# Designing a minibinder for TsaE

The target is tRNA threonylcarbamoyladenosine biosynthesis protein TsaE, from the Bacteroidota/Chlorobiota group.

Target sequence: MEKREKGKGKPKKDVETRRAASSRWEKLFPTETTSPGETRALGERIAAHLTAGDLVALYGDLGAGKTQLAKGIGRGLGVPERDVRSPTFTLVHEHAEGGRLPLYHIDAYRLGDPDELRELGYERYFYGEGVCVVEWPGRIEALLPETAIRLRLSHQGRDKRRIERVEAEGMDG

Starting minibinder: RPPADFRVLVVTTYKDGRVRLRFYPVGGDPRRPTEVDFPADSRDLIRAYLEANPRFASVLAEMNR

Predicted starting complex, target first:
Amino acid sequence: MEKREKGKGKPKKDVETRRAASSRWEKLFPTETTSPGETRALGERIAAHLTAGDLVALYGDLGAGKTQLAKGIGRGLGVPERDVRSPTFTLVHEHAEGGRLPLYHIDAYRLGDPDELRELGYERYFYGEGVCVVEWPGRIEALLPETAIRLRLSHQGRDKRRIERVEAEGMDG
Amino acid sequence: RPPADFRVLVVTTYKDGRVRLRFYPVGGDPRRPTEVDFPADSRDLIRAYLEANPRFASVLAEMNR
């Protein structure tokens, strides 16, 4: 009599996450920021709406603010922002017991083969008890949960950035 | 001394400040990463440990600019 007999057919989390995420995100995006501090503040506001099993995928060119947004998300979860750094050579940085929820920070920029994540058992990051933030998600797009919260960060000149929600189909690059 | 050849490094930071490094081998058993544990407040020690690996030395040199 386990959960697979339930009429939903989905993990409880997926249903609740989709409904909550849609309601939470409409008011935040698109957003423009004018400094790294504002981008971190946006990340903190995003974190207030995140729950276990949520994944935030960050798209954008080098310097578009992905790591600053990740720092803000971490701060909102109780992880000191100086502890949140681009995990470029690390691939995955786990902030176990990160306060309200664990934080899993993944940078797929140098990932040669998506199989490297499969061998790690990436499911614990994407579907587990914490929040996952993925920078440079393009090479692992096929692995991302359908419920992933996809954000594109764009340069707008000087310190200005535009942060907007995007769909998987629009992420060809 | 850090493993010279690994496919993936996973870093875990705990609330009390402890850090665990897990090095997943190239071609080895992914269920048996090499683990190294550091106590709280070990940032300089961890940096020195990683500097002994050529893959990290070049990155650290760039960051010192």
């Amino acid at each position: 009599m386990e959960k697979r007999e339930k009429g939903k057919g989905k993990p409880k989390k997926d249903v609740e996450t989709r409904r909550a995420a849609s309601s939470r995100w409409e008011k935040l995006f698109p957003t423009e920021t004018t400094s790294p501090g504002e981008t971190r503040a946006l990340g903190e506001r995003i974190a207030a709406h995140l729950t276990a099993g949520d994944l935030v995928a960050l798209y954008g060119d080098l310097g578009a603010g992905k790591t600053q947004l990740a720092k803000g998300i971490g701060r909102g979860l109780g992880v000191p922002e100086r502890d949140v750094r681009s995990p470029t050579f690390t691939l995955v940085h786990e902030h176990a017991e990160g306060g309200r929820l664990p934080l899993y920070h993944i940078d797929a920029y140098r990932l040669g083969d998506p199989d490297e994540l499969r061998e790690l058992g990436y499911e614990r990051y994407f579907y587990g008890e914490g929040v996952c933030v993925v920078e440079w998600p393009g090479r692992i797009e096929a692995l991302l949960p359908e419920t992933a919260i996809r954000l594109r960060l764009s340069h707008q000149g000087r310190d200005k950035r535009r942060i907007e929600r995007v769909e998987a189909e629009g992420m060809d690059g | 001394r850090p493993p010279a050849d690994f496919r993936v490094l996973v870093v875990t930071t705990y609330k009390d400040g402890r850090v665990r490094l897990r090095f997943y081998p190239v071609g080895g058993d992914p269920r048996r990463p090499t683990e190294v544990d550091f106590p709280a407040d070990s940032r300089d020690l961890i940096r020195a440990y990683l500097e002994a690996n050529p893959r990290f030395a070049s990155v650290l040199a760039e960051m010192n600019r």

Every structure and binding outcome here is computed, and none has been tested by experiment.

## R43E

What does reversing a charge in the binder's first helix do?

Prediction: The candidate ranks level with the starting design, which remains the incumbent. R43 sits near the target's like-charged R82 and R85, whereas E43 forms a salt bridge with R85. The contacts don't explain why this brings no gain.

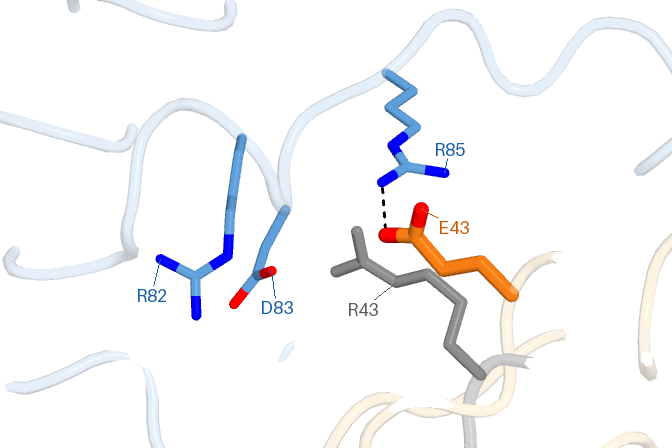
R43E beside target R82, D83 and R85, with the old side chain gray, the new one orange and target residues blue. Each close-up shows one of several predicted models, with close polar atoms joined by dashes; the text counts only contacts that most of the models share.

## V8L/V11T/T13I

How do three changes along the binder's first strand fare?

Prediction: They are expected to enhance affinity, giving a new incumbent. This strand pairs with the target's through backbone hydrogen bonds. T11 keeps that pairing and adds a hydrogen bond to target T90. I13 gives up hydrogen bonds to target H93 and A96 but rests against H93 and H95, while L8 trades target L120 for E116. No change can be credited individually.

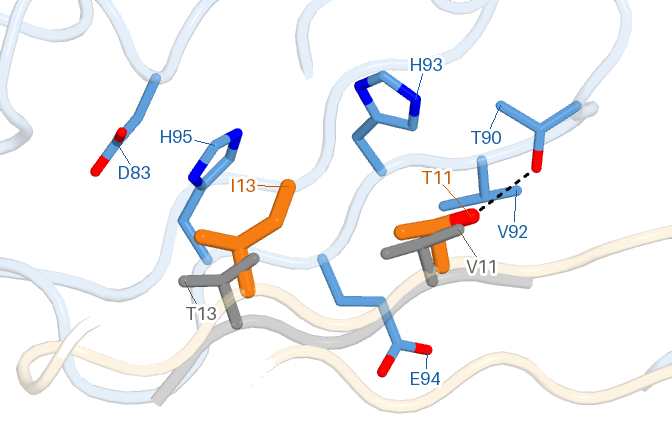
V11T and T13I with target T90 and V92 through H95.

## R7E/V10M/L60F

What about a charge reversal plus two larger hydrophobic residues?

Prediction: The candidate ranks far lower, with no reliable placement on the target. In the incumbent, R7 forms a salt bridge with target E116, V10 nestles among V92, E94 and L120, and L60 meets F89. Repulsion at position 7 and crowding at 10 are both plausible.

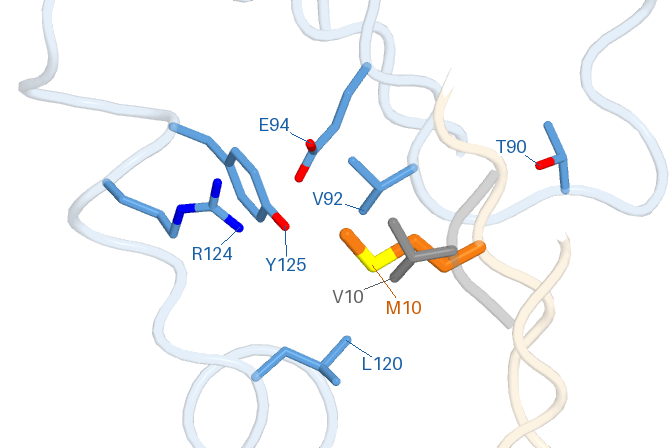
V10M among target V92, E94 and L120.

## L8V/L60I/E62P

Does reverting position 8 while altering the second helix matter?

Prediction: The ranking hardly moves, and the incumbent stays. V8 keeps target L91 and E116 and regains L120, while I60 meets F89 as leucine does. Position 62 only grazes the target either way.

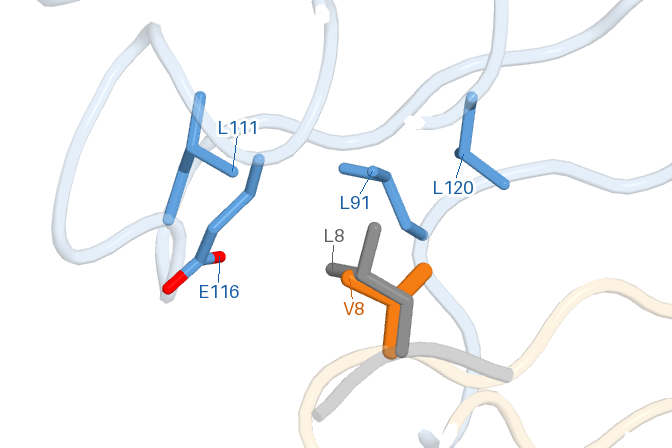
L8V near target L91, E116 and L120.

## L8R/L9I/R43L

What if an arginine enters the first strand and another leaves the first helix?

Prediction: This is predicted to weaken binding, and the complex becomes uncertain. R8 puts a charge where leucine touches target L91, and I9 branches next to a backbone bonded to T90 and L91. Either might outweigh removing R43 from beside target R85.

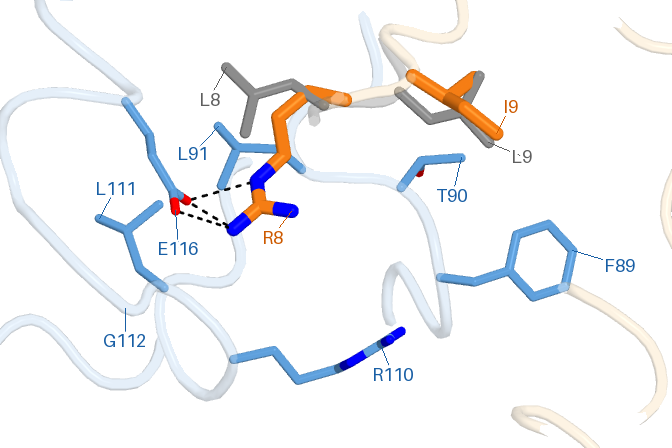
L9I and L8R near target T90, L91 and E116.

## R7L/R22E/E62K

How does the binder respond to rearranged charges?

Prediction: Modelled affinity falls sharply, with no dependable binding arrangement. L7 cannot keep the salt bridge to target E116, and E22 puts an acid where arginine pairs with target E94. These seem likelier causes than K62, since E62 only brushes target R110.

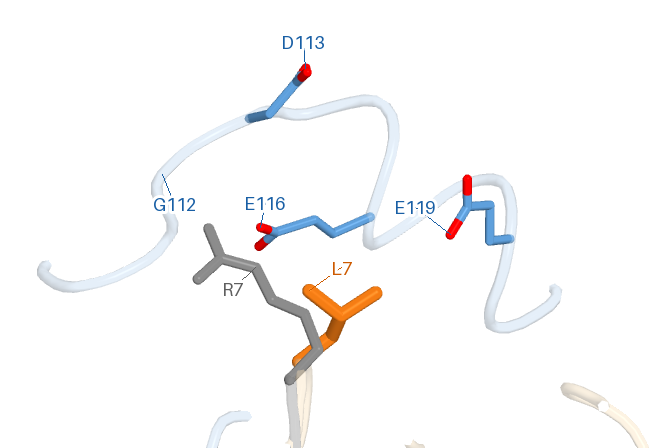
R7L, laid onto the earlier design's pose, near target D113, E116 and E119.

## V10Y

Can an aromatic ring replace the first strand's valine?

Prediction: This change alone is expected to hurt greatly, leaving no convincing complex. The space between target V92, E94 and L120 probably suits valine but cannot take tyrosine without disturbing the strand pairing.

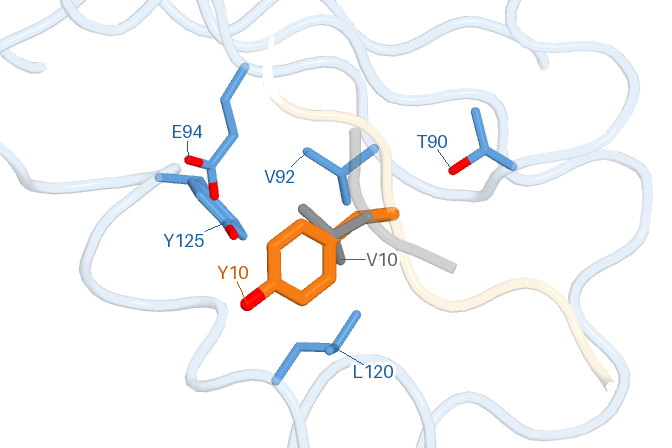
V10Y among target V92, E94 and L120.

## L9H/V10Y/T11F

What happens with three consecutive rings?

Prediction: The candidate ranks far lower and finds no trustworthy position. It replaces the residues lying along target T90 to E94, and F11 lacks the hydroxyl for bonding to T90. V10Y is damaging by itself, so little can be inferred about the others.

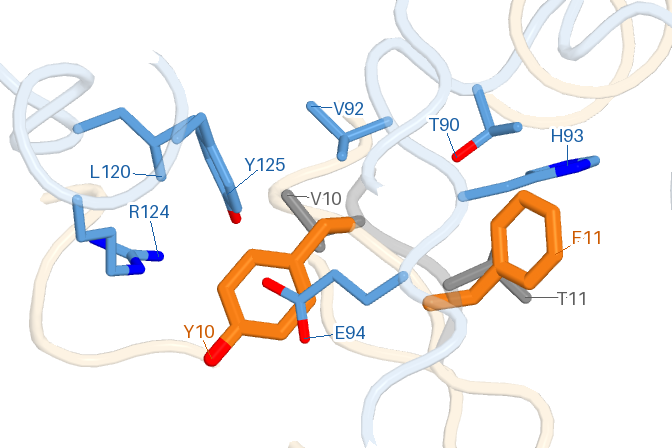
V10Y and T11F, laid onto the earlier design's pose, near target T90, V92, H93 and E94.

## D41E

Does one extra methylene in a binder loop matter?

Prediction: It is predicted to boost binding substantially, and the candidate becomes the incumbent. D41 has no consistent partner, but E41 forms a salt bridge with target R85 and a hydrogen bond to H93. The extra reach probably makes both possible. Binder R43 also stops crowding R85's positive charge.

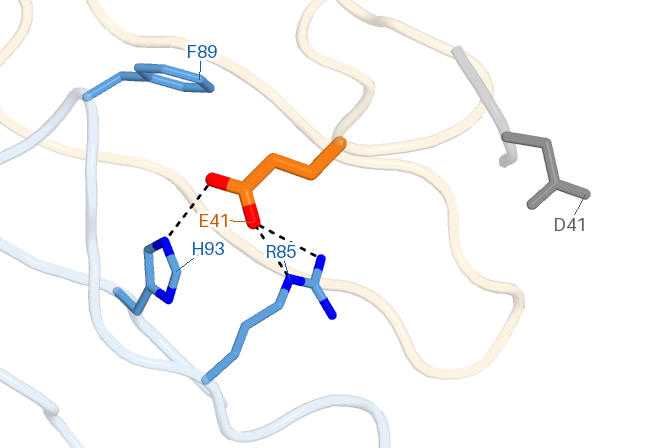
D41E with target R85, F89 and H93, the old binder laid onto the new pose.

## L8Y/T11V/K15E

What comes of changing the first strand and the loop after it?

Prediction: The combination is expected to reduce affinity severely, with no credible docking. Y8 adds bulk where leucine now meets target F89 and T90. V11 removes a hydroxyl beside T90 and H93, and E15 replaces a lysine whose backbone bonds to target E97. The cause is unresolved.

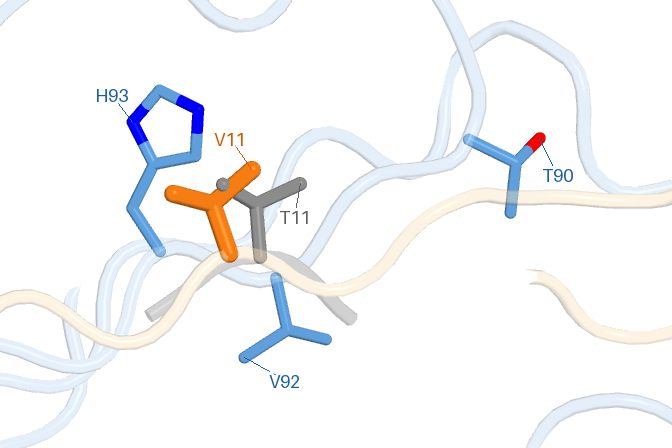
T11V beside target T90, V92 and H93.

## P2N

Does a proline near the binder's N-terminus matter?

Prediction: Replacing it ranks lower. Neither residue contacts the target steadily, yet E41 loses its salt bridge to target R85 and I46 leaves F89. Any effect is presumably indirect.

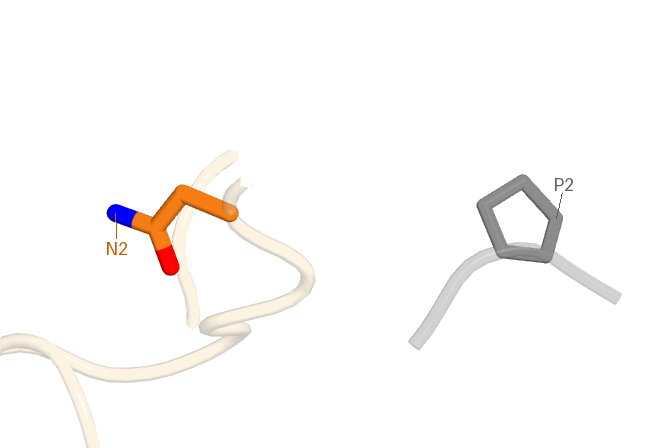
P2N, the old binder laid onto the new pose, with no target residue close enough to draw.

## K15E/D16G/R22G

What do an acid and two glycines do to the loop and second strand?

Prediction: Together they are predicted to strengthen binding, making this the incumbent. E15 only skims target E97, and neither glycine has a lasting contact. Losing R22 sacrifices a salt bridge to target E94 but removes a positive charge near R124, which now hydrogen-bonds to binder Y24. Binder P30 also reaches target L120. Relief of repulsion may contribute, though no change is isolated.

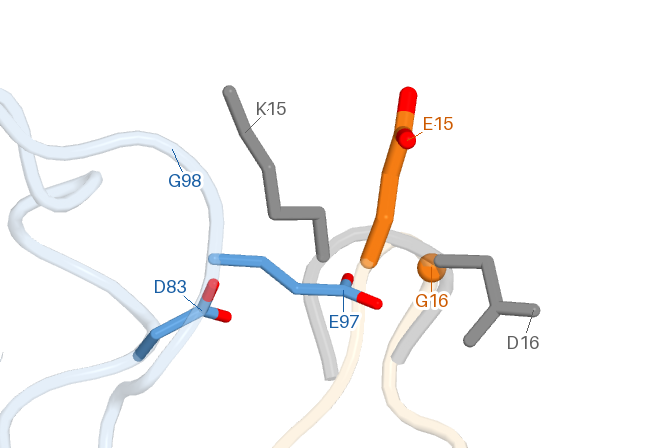
K15E and D16G near target D83, E97 and G98.

## P2N

How does the same proline change fare in this new background?

Prediction: It ranks far lower. Position 2 still has no steady partner, but binder Y24 loses its bond to target R124 and E41 leaves F89, while L8 and L9 gain backbone bonds to T90. The contacts don't reveal why so remote a change matters.

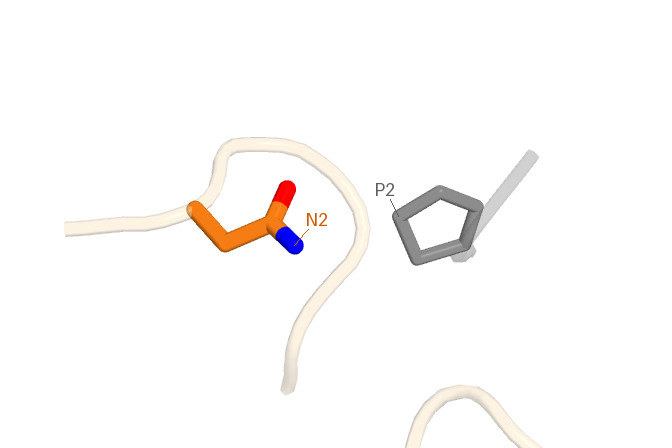
P2N, the old binder laid onto the new pose, with no target residue in drawing range.

## L9T/V26T/R43A

What follows from two threonines and an alanine?

Prediction: They are predicted to diminish binding greatly, leaving the binder's position in doubt. L9 now lies against target E116, E119 and L120, and R43 against F89, so shorter side chains may leave those surfaces uncovered. V26 only brushes target E119.

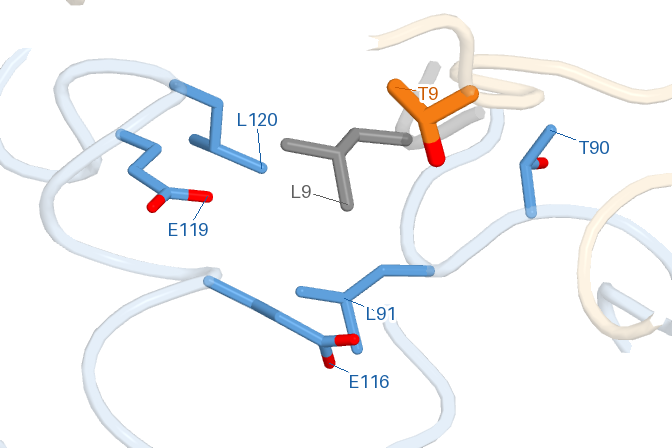
L9T, laid onto the earlier design's pose, near target L91, E116, E119 and L120.

## L9H/T11S/E41W

How do histidine, serine and tryptophan serve at these contact positions?

Prediction: The candidate ranks far lower. W41 touches target R85, F89, T90 and H93, but without glutamate's salt bridge or hydrogen bond. S11 loses the bond to target T90 and the contact with H93, and H9 loses its backbone pairing with L91. Any of these losses could contribute.

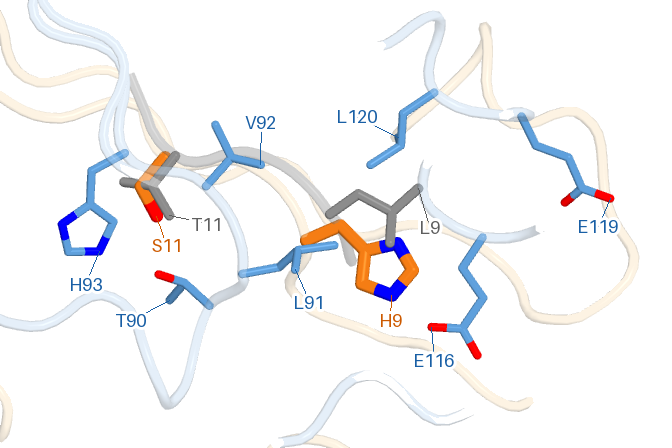
L9H and T11S near target T90 through H93, E116 and L120.

## E41T

Can a short, neutral polar residue stand in for glutamate?

Prediction: The change is expected to hurt badly, so the incumbent stays. T41 hardly reaches target R85 and loses F89 and H93. With aspartate and tryptophan, this suggests the position needs both length and negative charge.

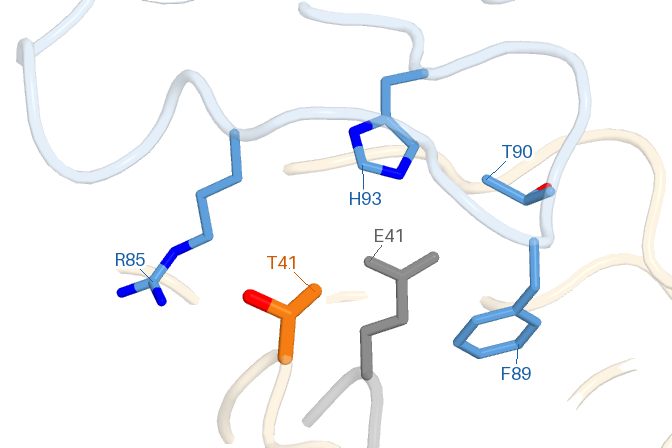
E41T near target R85, F89, T90 and H93.

## The final design

The best design carries V8L/V11T/T13I, D41E and K15E/D16G/R22G. It ranks far above the start, with a confidently predicted interface.

Final sequence: RPPADFRLLVTTIYEGGRVRLGFYPVGGDPRRPTEVDFPAESRDLIRAYLEANPRFASVLAEMNR

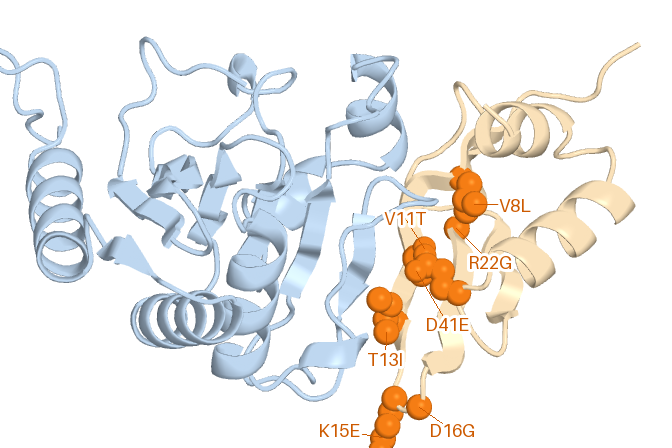
The final complex, target pale blue and binder pale orange, with side chains that differ from the start as orange spheres.

## What TsaE wants from a binder

The predictions favor a binder strand paired with the target's backbone from L91 to E94. Along it, they favor arginine at 7 facing target D113, E116 and E119, leucine or valine at 8, leucine at 9 and a compact valine at 10. T11 bonds to target T90, and I13 covers H93 and H95. Apart from position 10, these preferences come from grouped changes.

The clearest single gain is glutamate at 41, which reaches target R85 and H93. Binder R43, I46 and M63 surround target F89, while Y24 and P30 cover L120.

The predictions argue against tyrosine at 10, short or neutral residues at 41, and replacing P2 with asparagine. More tentatively, they disfavor losing R7 or introducing rings at 8, 9 and 11.